# Fitting a minibinder to ribosomal protein S15

How can one small protein suit a surface that is acidic in one place, basic in another and greasy in between? That is the problem posed by this site on 30S ribosomal protein S15, from an unclassified member of Candidatus Naiadarchaeales. Its helices mix glutamates with hydrophobic side chains, while a neighbouring loop is rich in lysine.

The target sequence: MISARKPKAKKEKKSIELTLSQKEAEDAIIELGRSGIAAEKIGQILKDEHGVQSVQELTGKKISKILSENGASPKLPADMDSLMKSALAIKKHLIKHKSDTAARYGLLLTESKIRKLSRYYRRSRVLPPDWKYESEVQV

The starting minibinder, 84 residues long: GGPWKTFIATKSDEEILEELEKMLDDSIYEVEYLGPDPKDENYGKRFTMTRTMIKAFFPRALKFLEEEYDEDEKIEIRIRRLDQ

Predicted starting complex, target first:
Amino acid sequence: MISARKPKAKKEKKSIELTLSQKEAEDAIIELGRSGIAAEKIGQILKDEHGVQSVQELTGKKISKILSENGASPKLPADMDSLMKSALAIKKHLIKHKSDTAARYGLLLTESKIRKLSRYYRRSRVLPPDWKYESEVQV
Amino acid sequence: GGPWKTFIATKSDEEILEELEKMLDDSIYEVEYLGPDPKDENYGKRFTMTRTMIKAFFPRALKFLEEEYDEDEKIEIRIRRLDQ
């Protein structure tokens, strides 16, 4: 079927409301994040499908910040969560017992496992591709 | 994904908006825009949308149809559940 329509105007950015407003983009990010979609994928959806070239320019915030402020960050897999809790416990022990070389070695092994597992989950899209293991406690 | 459900609407089609309100839940949906003009740059585009986004999108699409086309024109919008 061919159309005889003669449209004169195309939608322009920020002039006709078939694009996402700031609030709509923020709400979409939160809802997509709560459904489990990683921040990189959310950004791709908004850019490719909804014409949001830069979430930071539209909202003033990065997607990961919007997610964290609204409690919509992705959950850690159970094995990852357990390893990170173990690493934290070892770090807390080492603050009190700085000369415990066995515990230091255990921390190195545990953190190596965390980094290896995070690479696997980032490749499989369970974690965001920009996810990084951040040590909150220095030892 | 789930099965497609097709909505063919003219402006001021309140029954379709009411049906939409009843069918949507917290799922993630895929929405295909099949507006009246096949040469439209958005024709055939597929969008990933939440319930909130769809509920905002349909009134905007109907308003766009009213503003840019004659009353006898229709839009076709297809929706399916994506996360199932």
């Amino acid at each position: 079927m061919i159309s005889a329509r003669k449209p004169k105007a195309k939608k322009e950015k920020k002039s006709i409301e078939l694009t996402l407003s700031q609030k709509e983009a923020e709400d979409a990010i939160i809802e997509l994040g709560r459904s489990g979609i990683a921040a990189e994928k959310i950004g791709q959806i908004l850019k490719d499908e909804h014409g949001v070239q830069s979430v930071q320019e539209l909202t003033g915030k990065k997607i990961s910040k919007i997610l964290s402020e609204n409690g919509a960050s992705p959950k850690l897999p159970a094995d990852m969560d357990s390893l990170m809790k173990s690493a934290l416990a070892i770090k807390k022990h080492l603050i009190k017992h700085k000369s415990d070389t066995a515990a230091r070695y255990g921390l190195l092994l545990t953190e190596s496992k965390i980094r290896k597992l995070s690479r696997y989950y980032r490749r499989s899209r369970v974690l965001p591709p920009d996810w990084k293991y951040e040590s909150e406690v220095q030892v | 994904g789930g099965p497609w459900k097709t909505f063919i609407a003219t402006k001021s089609d309140e029954e379709i908006l009411e049906e939409l309100e009843k069918m949507l839940d917290d799922s993630i949906y895929e929405v295909e825009y099949l507006g009246p003009d096949p040469k439209d740059e958005n024709y055939g585009k597929r969008f990933t949308m939440t319930r909130t986004m769809i509920k905002a999108f349909f009134p905007r699409a109907l308003k766009f149809l009213e503003e840019e086309y004659d009353e006898d024109e229709k839009i076709e919008i297809r929706i399916r559940r994506l996360d199932q």

All structures and outcomes here come from computational prediction of the binding interface, and none is measured. Each step makes one swap in the binder and compares it with the working design, the best one so far.

## 1. Arg46 to Ser

Problem: Arg46, in a binder loop, only grazes the target's Glu49. Does swapping it for Ser damage binding?

Solution: It doesn't; predicted binding is stable, and the working design keeps Arg46. Serine grazes Glu49 too. Opposite charges can attract, but this arginine seems too loosely engaged to matter.

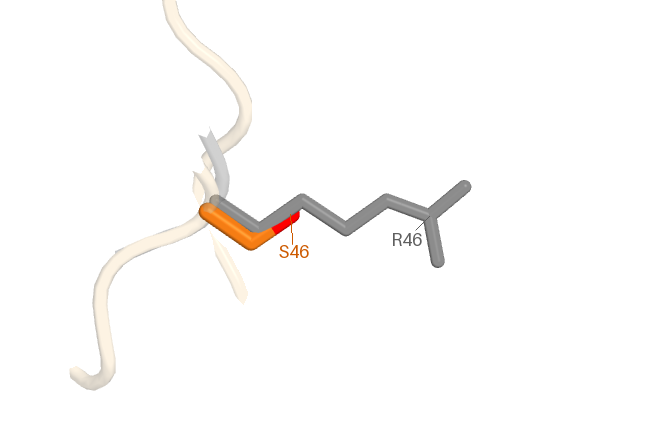
Arg46 to Ser, with the old side chain gray and the new one orange; target residues, blue in the close-ups, are too distant to be drawn here. These views use one predicted model apiece and draw its polar contacts as dashes; the discussion ignores those that don't recur across predictions.

## 2. Phe47 to Met

Problem: Phe47, on the binder's third strand, rests against the target's Glu49 and His50. Could Met here cost the binder some of its grip?

Solution: No, the modelled grip tightens, and Met47 enters the working design. Methionine keeps both neighbours and reaches the target's Leu18 as the binder settles into a new position. The binder's Lys45 also meets Leu18 and Glu49, hydrogen bonding to the backbone of Glu49. A flexible chain may allow a fit that the rigid ring hinders.

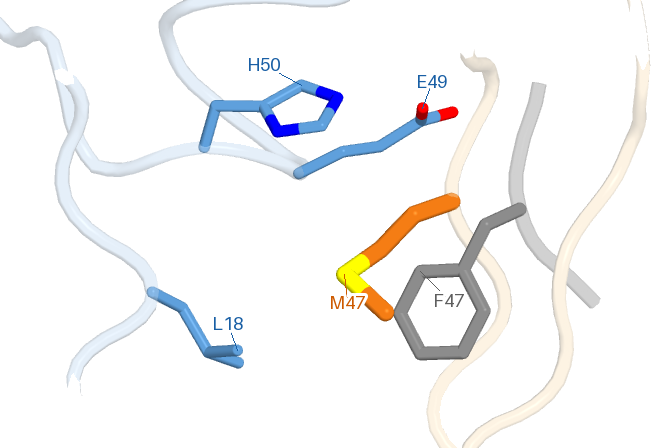
Phe47 to Met, with the target's Leu18, Glu49 and His50.

## 3. Arg60 to Gln

Problem: Arg60, in the binder's second helix, lies against the target's Glu17 and forms a salt bridge with Glu24. How does swapping it for Gln alter recognition?

Solution: Predicted recognition improves, and Gln60 is carried forward. Glutamine leans on the target's Thr19 and hydrogen bonds to its backbone. The binder's Thr50 and Thr52 gain contact with Ala28 and Glu24 respectively, and its Asp37 pairs with Lys13, although Asn42, Lys45 and Met47 leave the target's Leu18. The shorter, neutral amide probably suits the loop well enough to outweigh the lost salt bridge.

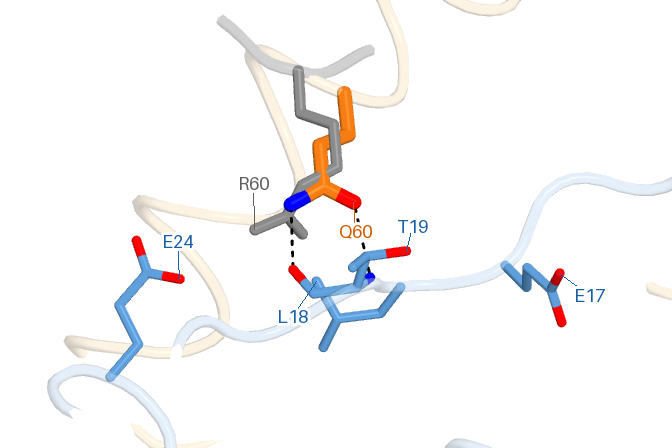
Arg60 to Gln, with the target's Glu17, Leu18, Thr19 and Glu24.

## 4. Ser27 to Gly

Problem: Ser27 sits in a binder loop without any lasting target contact. What consequence does swapping it for Gly have for binding?

Solution: Essentially none is predicted, so Ser27 stays. Glycine makes no contact either. The binder's Asp37 loses its salt bridge to Lys13 and its Glu41 slips off Ser15, which suggests that both contacts are dispensable.

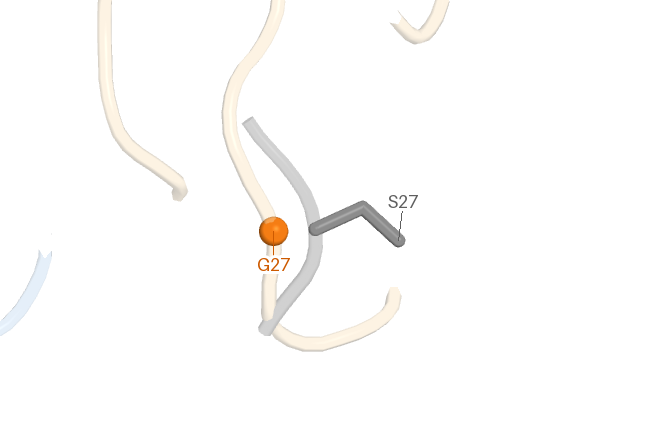
Ser27 to Gly, with no target residue near enough to draw.

## 5. Met53 to Trp

Problem: Met53, in the second helix, nestles among the target's Leu18, Leu20, Ala28 and His50. Assess whether swapping it for Trp damages binding.

Solution: It does; predicted binding suffers badly, and Met53 remains. Tryptophan reaches the target's Leu46 and keeps the other neighbours except Leu18. Nearby, the binder's Thr50 loses Ala28 and its Thr52 loses Glu24. The bulky ring probably wedges the helices apart, so a larger hydrophobic group need not fill a hydrophobic site better.

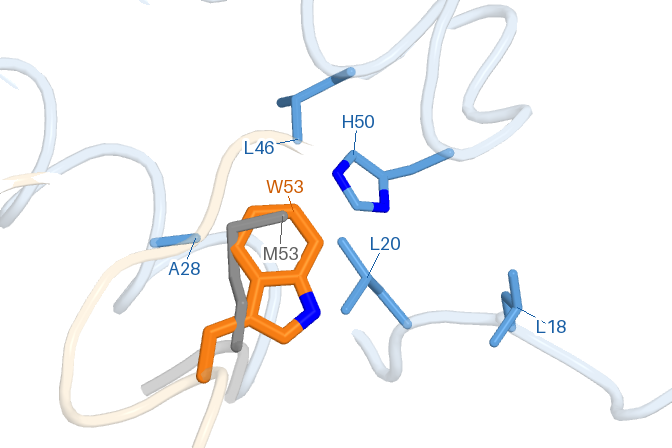
Met53 to Trp, with the target's Leu18, Leu20, Ala28, Leu46 and His50.

## 6. Met47 to Lys

Problem: In the working design, Met47 on the third strand now touches only the target's His50. Could Lys here loosen the binder's grip?

Solution: No, the computed grip tightens, and Lys47 joins the working design. Lysine lies along Glu49 and His50 and hydrogen bonds to the backbone of Glu49. It seems to keep methionine's flexibility while adding a hydrogen bond donor, and its charge may suit the acidic neighbour, though no salt bridge appears. Contacts with the target's loop also rearrange: the binder's Glu41 gains a backbone hydrogen bond to Ser15, while Asp37 releases Lys13.

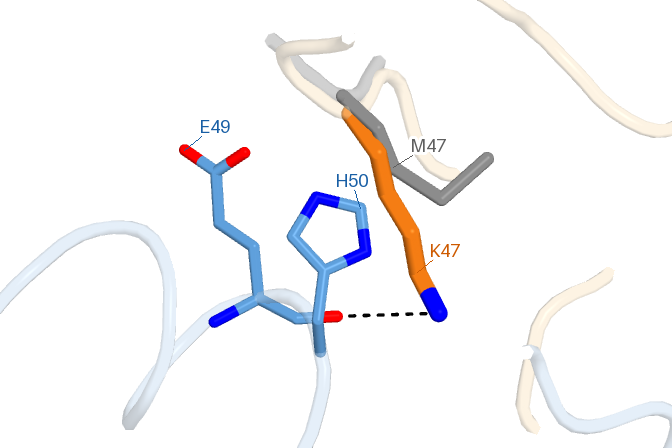
Met47 to Lys, with the target's Glu49 and His50.

## 7. Ile54 to Val

Problem: Ile54 belongs to the second helix but has no sustained contact with the target. How does swapping it for Val affect recognition?

Solution: Modelled recognition is unchanged, and Ile54 is retained. Valine also stays clear of the target, so trimming one carbon presumably leaves the binding surface intact.

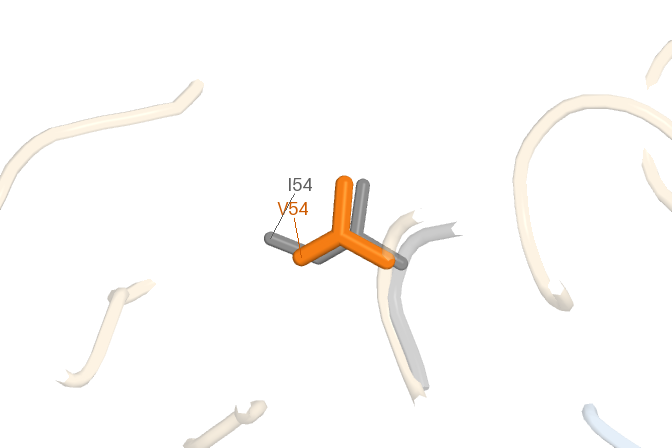
Ile54 to Val, with no target residue close enough to show.

## 8. Ser27 to Gly

Problem: The binder now carries Lys47, and its loop residue Ser27 still makes no regular target contact. What does Gly do to binding in this setting?

Solution: Predicted binding is again about the same, and Ser27 stays. Gly27 touches nothing on the target, and a new hydrogen bond from the binder's Asp40 to Ser15 brings no clear benefit.

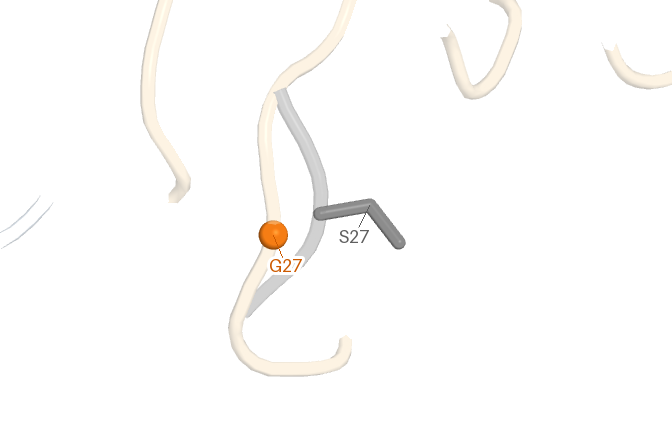
Ser27 to Gly, with no target residue within drawing range.

## 9. Asp37 to Gly

Problem: Asp37, in a binder loop, now sits against the target's Arg5 and forms a salt bridge with it. Does swapping it for Gly damage binding?

Solution: It doesn't; computed binding holds steady, and the working design is unchanged. Glycine gives up Arg5, and the binder's Glu41 loses its backbone bond to Ser15. A salt bridge to a probably mobile, water-exposed chain end may be worth little.

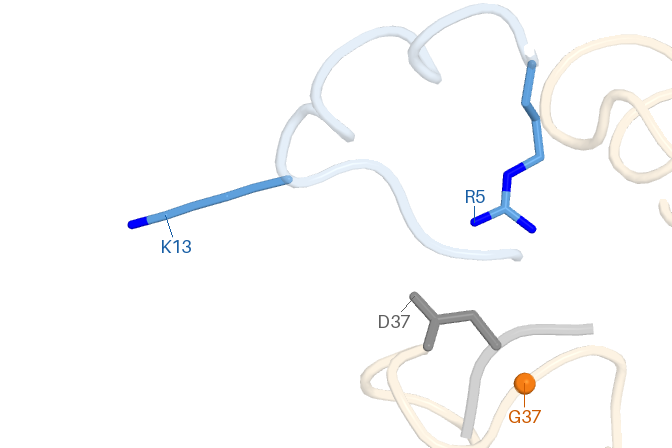
Asp37 to Gly, with the target's Arg5 and Lys13.

## 10. Glu68 to Asn

Problem: Glu68, at the end of the second helix, forms a salt bridge with the target's Lys11 and touches Lys14. Could swapping it for Asn cost some grip?

Solution: No, the predicted grip stays as before, and Glu68 is kept. The shorter, neutral asparagine holds neither lysine. Water probably competes well for these charges, leaving little to lose.

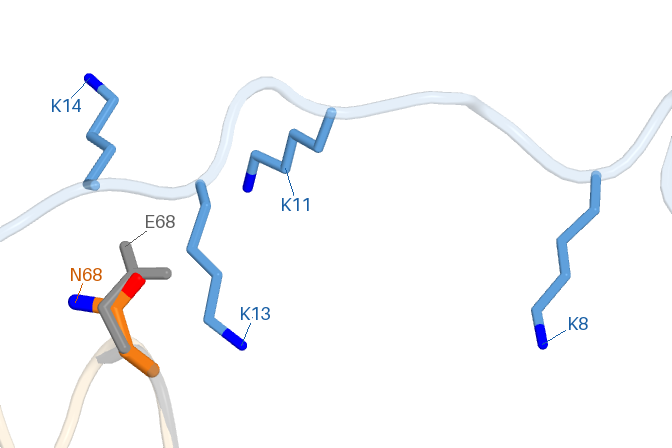
Glu68 to Asn, with the target's Lys8, Lys11, Lys13 and Lys14.

## 11. Tyr69 to Gln

Problem: Tyr69, in the loop after that helix, brushes the target's Arg5, Lys6, Lys8 and Lys13. How does swapping it for Gln alter recognition?

Solution: Predicted recognition worsens, so Tyr69 stays. Glutamine makes no lasting contact, and the binder's Glu41 loses its bond to Ser15. That bond also vanishes harmlessly in step 9, so the contacts do not really explain the decline. The ring might help shape the binder itself.

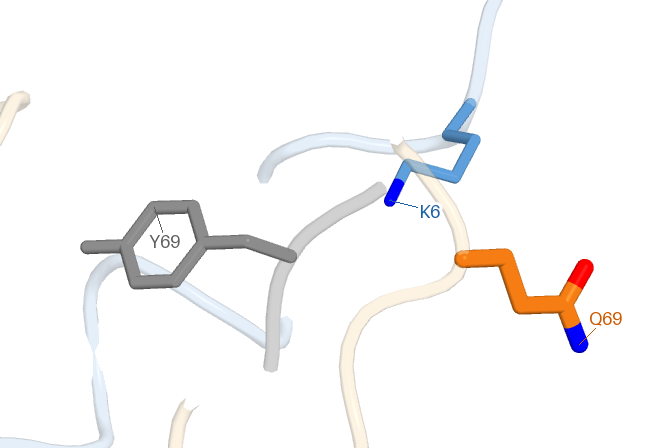
Tyr69 to Gln, with the old binder laid onto the new pose and the target's Lys6 drawn.

## 12. Phe64 to Lys

Problem: Phe64, in the second helix, lies across the target's Lys14, Ser15 and Ile16. What consequence does swapping it for Lys have?

Solution: Modelled binding becomes weaker, and Phe64 is retained. Lysine keeps those neighbours and even hydrogen bonds to the backbone of Lys14, while the binder's Glu41 comes near the like-charged Glu17. A flat ring probably covers this stretch better than a thin chain that brings positive charge to an already basic loop.

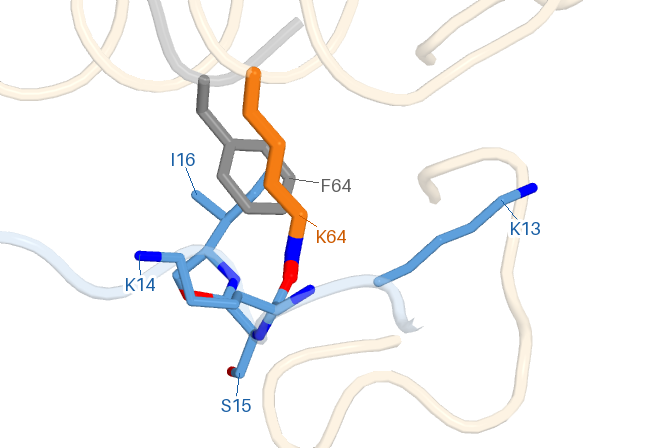
Phe64 to Lys, with the target's Lys13, Lys14, Ser15 and Ile16.

## 13. Glu67 to Gly

Problem: Glu67, late in the second helix, has only glancing contact with the target's Lys8. Assess whether swapping it for Gly damages binding.

Solution: It does; predicted binding suffers, and Glu67 stays. The touch on Lys8 disappears, as does the bond from the binder's Glu41 to Ser15, but these losses seem too small to account for the result. Glycine tends to destabilise helices and may loosen this one.

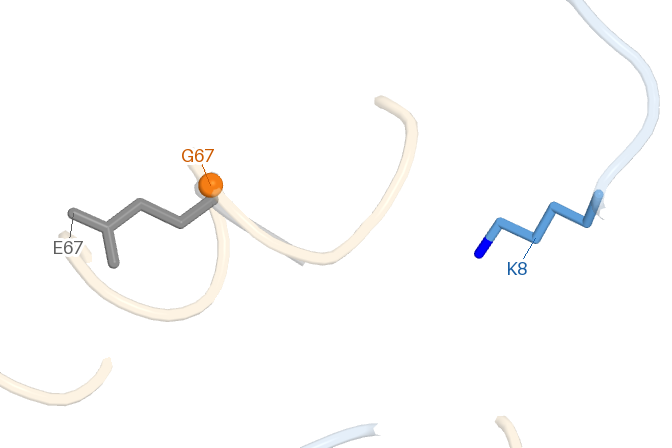
Glu67 to Gly, with the target's Lys8.

## 14. Ile28 to Val

Problem: Ile28, in a binder loop, presses against the target's Leu32 and Ser35. Could swapping it for Val weaken the grip?

Solution: No, the computed grip is much as before, and the working design keeps Ile28. Valine no longer reaches Ser35 but still meets Leu32, apparently preserving the useful hydrophobic contact.

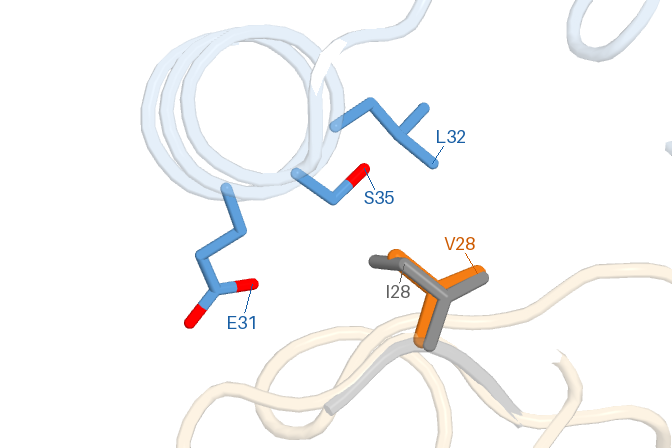
Ile28 to Val, with the target's Glu31, Leu32 and Ser35.

## 15. Glu68 to Lys

Problem: The binder's Glu68 pairs with the target's Lys11 and rests on Lys14. How does reversing its charge with Lys alter recognition?

Solution: Predicted recognition is unchanged, and Glu68 remains. Lys68 loses the salt bridge and merely skims Lys14. The binder's Leu65 gains contact with Ile16, while its Glu41 lets go of Ser15. With acidic, neutral and basic residues all faring alike, charge seems unimportant at position 68.

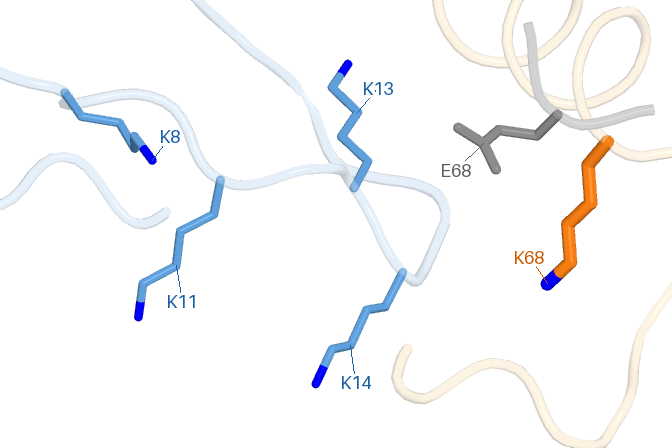
Glu68 to Lys, with the target's Lys8, Lys11, Lys13 and Lys14.

## 16. Asp40 to Met

Problem: Asp40, in a binder loop, touches the target's Ser15 and hydrogen bonds to the backbone of Ile16. What does swapping it for Met do to binding?

Solution: Binding is predicted to weaken, so Asp40 stays. Methionine still touches Ser15 but loses the hydrogen bond. The binder's Glu41 also loses its bond to Ser15, and its Phe64 leaves Lys14. Aspartate's short, polar side chain probably pins the target's loop in a way methionine cannot.

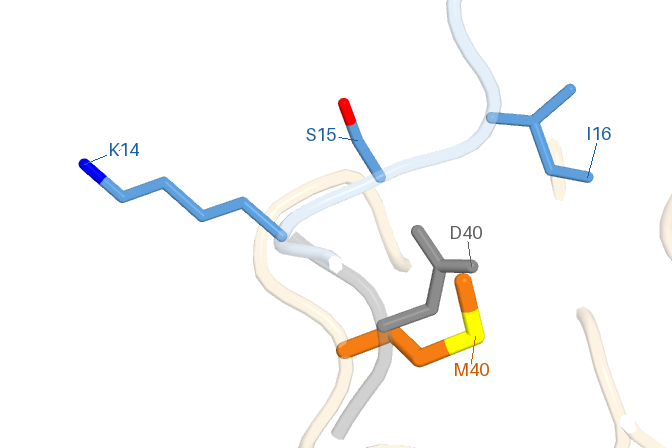
Asp40 to Met, with the target's Lys14, Ser15 and Ile16.

## 17. Asp37 to Glu

Problem: The binder's loop residue Asp37 is salt-bridged to the target's Arg5. Does lengthening it to Glu damage binding?

Solution: It doesn't; modelled binding is stable, and Asp37 is kept. Glutamate pairs with the target's Lys13 instead. Since glycine is tolerated too, neither pairing appears essential.

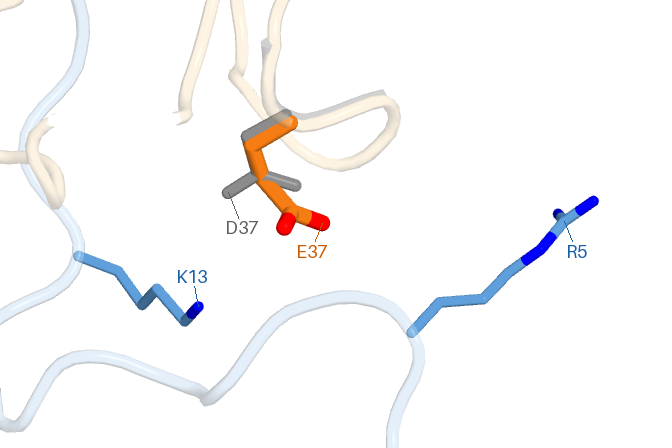
Asp37 to Glu, with the target's Arg5 and Lys13.

## 18. Ala56 to Tyr

Problem: Ala56, in the second helix, lightly touches the target's Leu18, Leu20 and Glu24. Could swapping it for Tyr cost the binder some grip?

Solution: Yes, the predicted grip loosens sharply, and Ala56 remains. Tyrosine rests on Glu24, but the binder's Thr52 loses Glu24 and Asp27, and its Thr50 loses Ala28. Much as with Trp53, a large ring seems to prop the helices apart. Alanine's light contacts probably reflect its small size in a tight space.

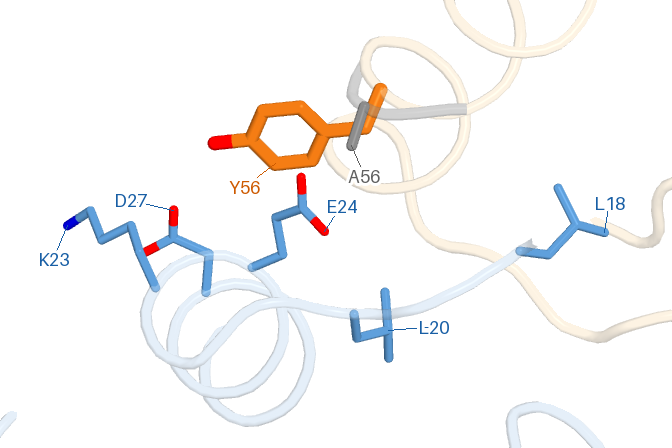
Ala56 to Tyr, with the target's Leu18, Leu20, Lys23, Glu24 and Asp27.

## 19. Glu41 to Gln

Problem: Glu41, in a binder loop, makes a backbone hydrogen bond to the target's Ser15. How does swapping it for Gln alter recognition?

Solution: Computed recognition is about the same, and Glu41 stays. Glutamine keeps the bond and settles against Ser15, to which the binder's Asp40 also gains a hydrogen bond. An interaction made through the backbone presumably has little need of the side chain's charge.

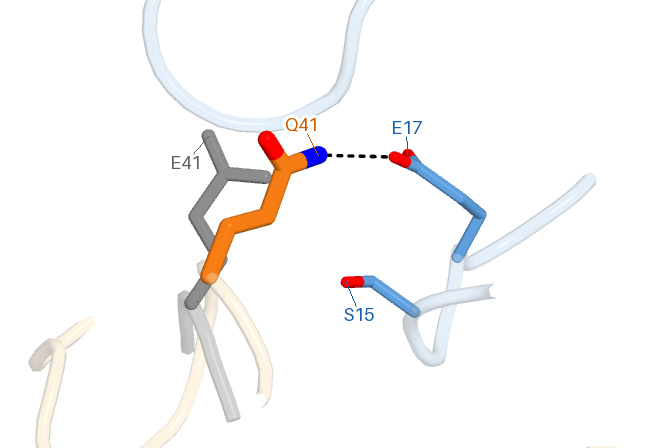
Glu41 to Gln, with the target's Ser15 and Glu17.

## What this target wants

The best design overall is the one from step 6, which carries Phe47 to Lys, by way of Met, and Arg60 to Gln. It is predicted to bind far better than the starting design, with a confidently modelled interface.

Its sequence: GGPWKTFIATKSDEEILEELEKMLDDSIYEVEYLGPDPKDENYGKRKTMTRTMIKAFFPQALKFLEEEYDEDEKIEIRIRRLDQ

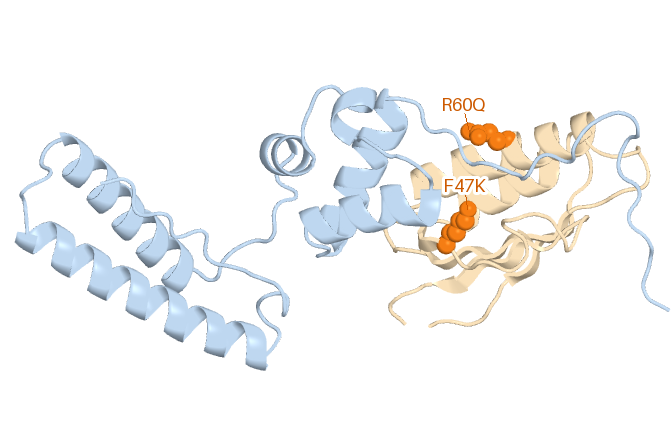
The final complex, with the target pale blue, the binder pale orange and the side chains that differ from the start as orange spheres.

Against the target's helices, the predictions favor a close fit. The binder needs a pliable hydrophobic side chain such as Met53 and a small one such as Ala56, while Ile or Val at position 28 covers Leu32. At position 47, long and flexible Lys does best of those tried beside the target's Glu49 and His50. The binder's Thr48 hydrogen bonds to that same pair, and its Thr50 and Thr52 to Glu31, although these threonines go untested.

Along the target's loop, the predictions favor polar side chains that meet the backbone, with Gln60 at Thr19 and Asp40 at Ile16, and the aromatic Phe64 over Lys14 to Ile16. The binder's Glu67 and Tyr69 are also worth keeping, for less certain reasons, whereas salt bridges from positions 37 and 68 appear optional. The swaps to avoid are those that put bulky rings at 53 or 56, a positive charge at 64, a hydrophobic chain at 40 or glycine in the helix at 67.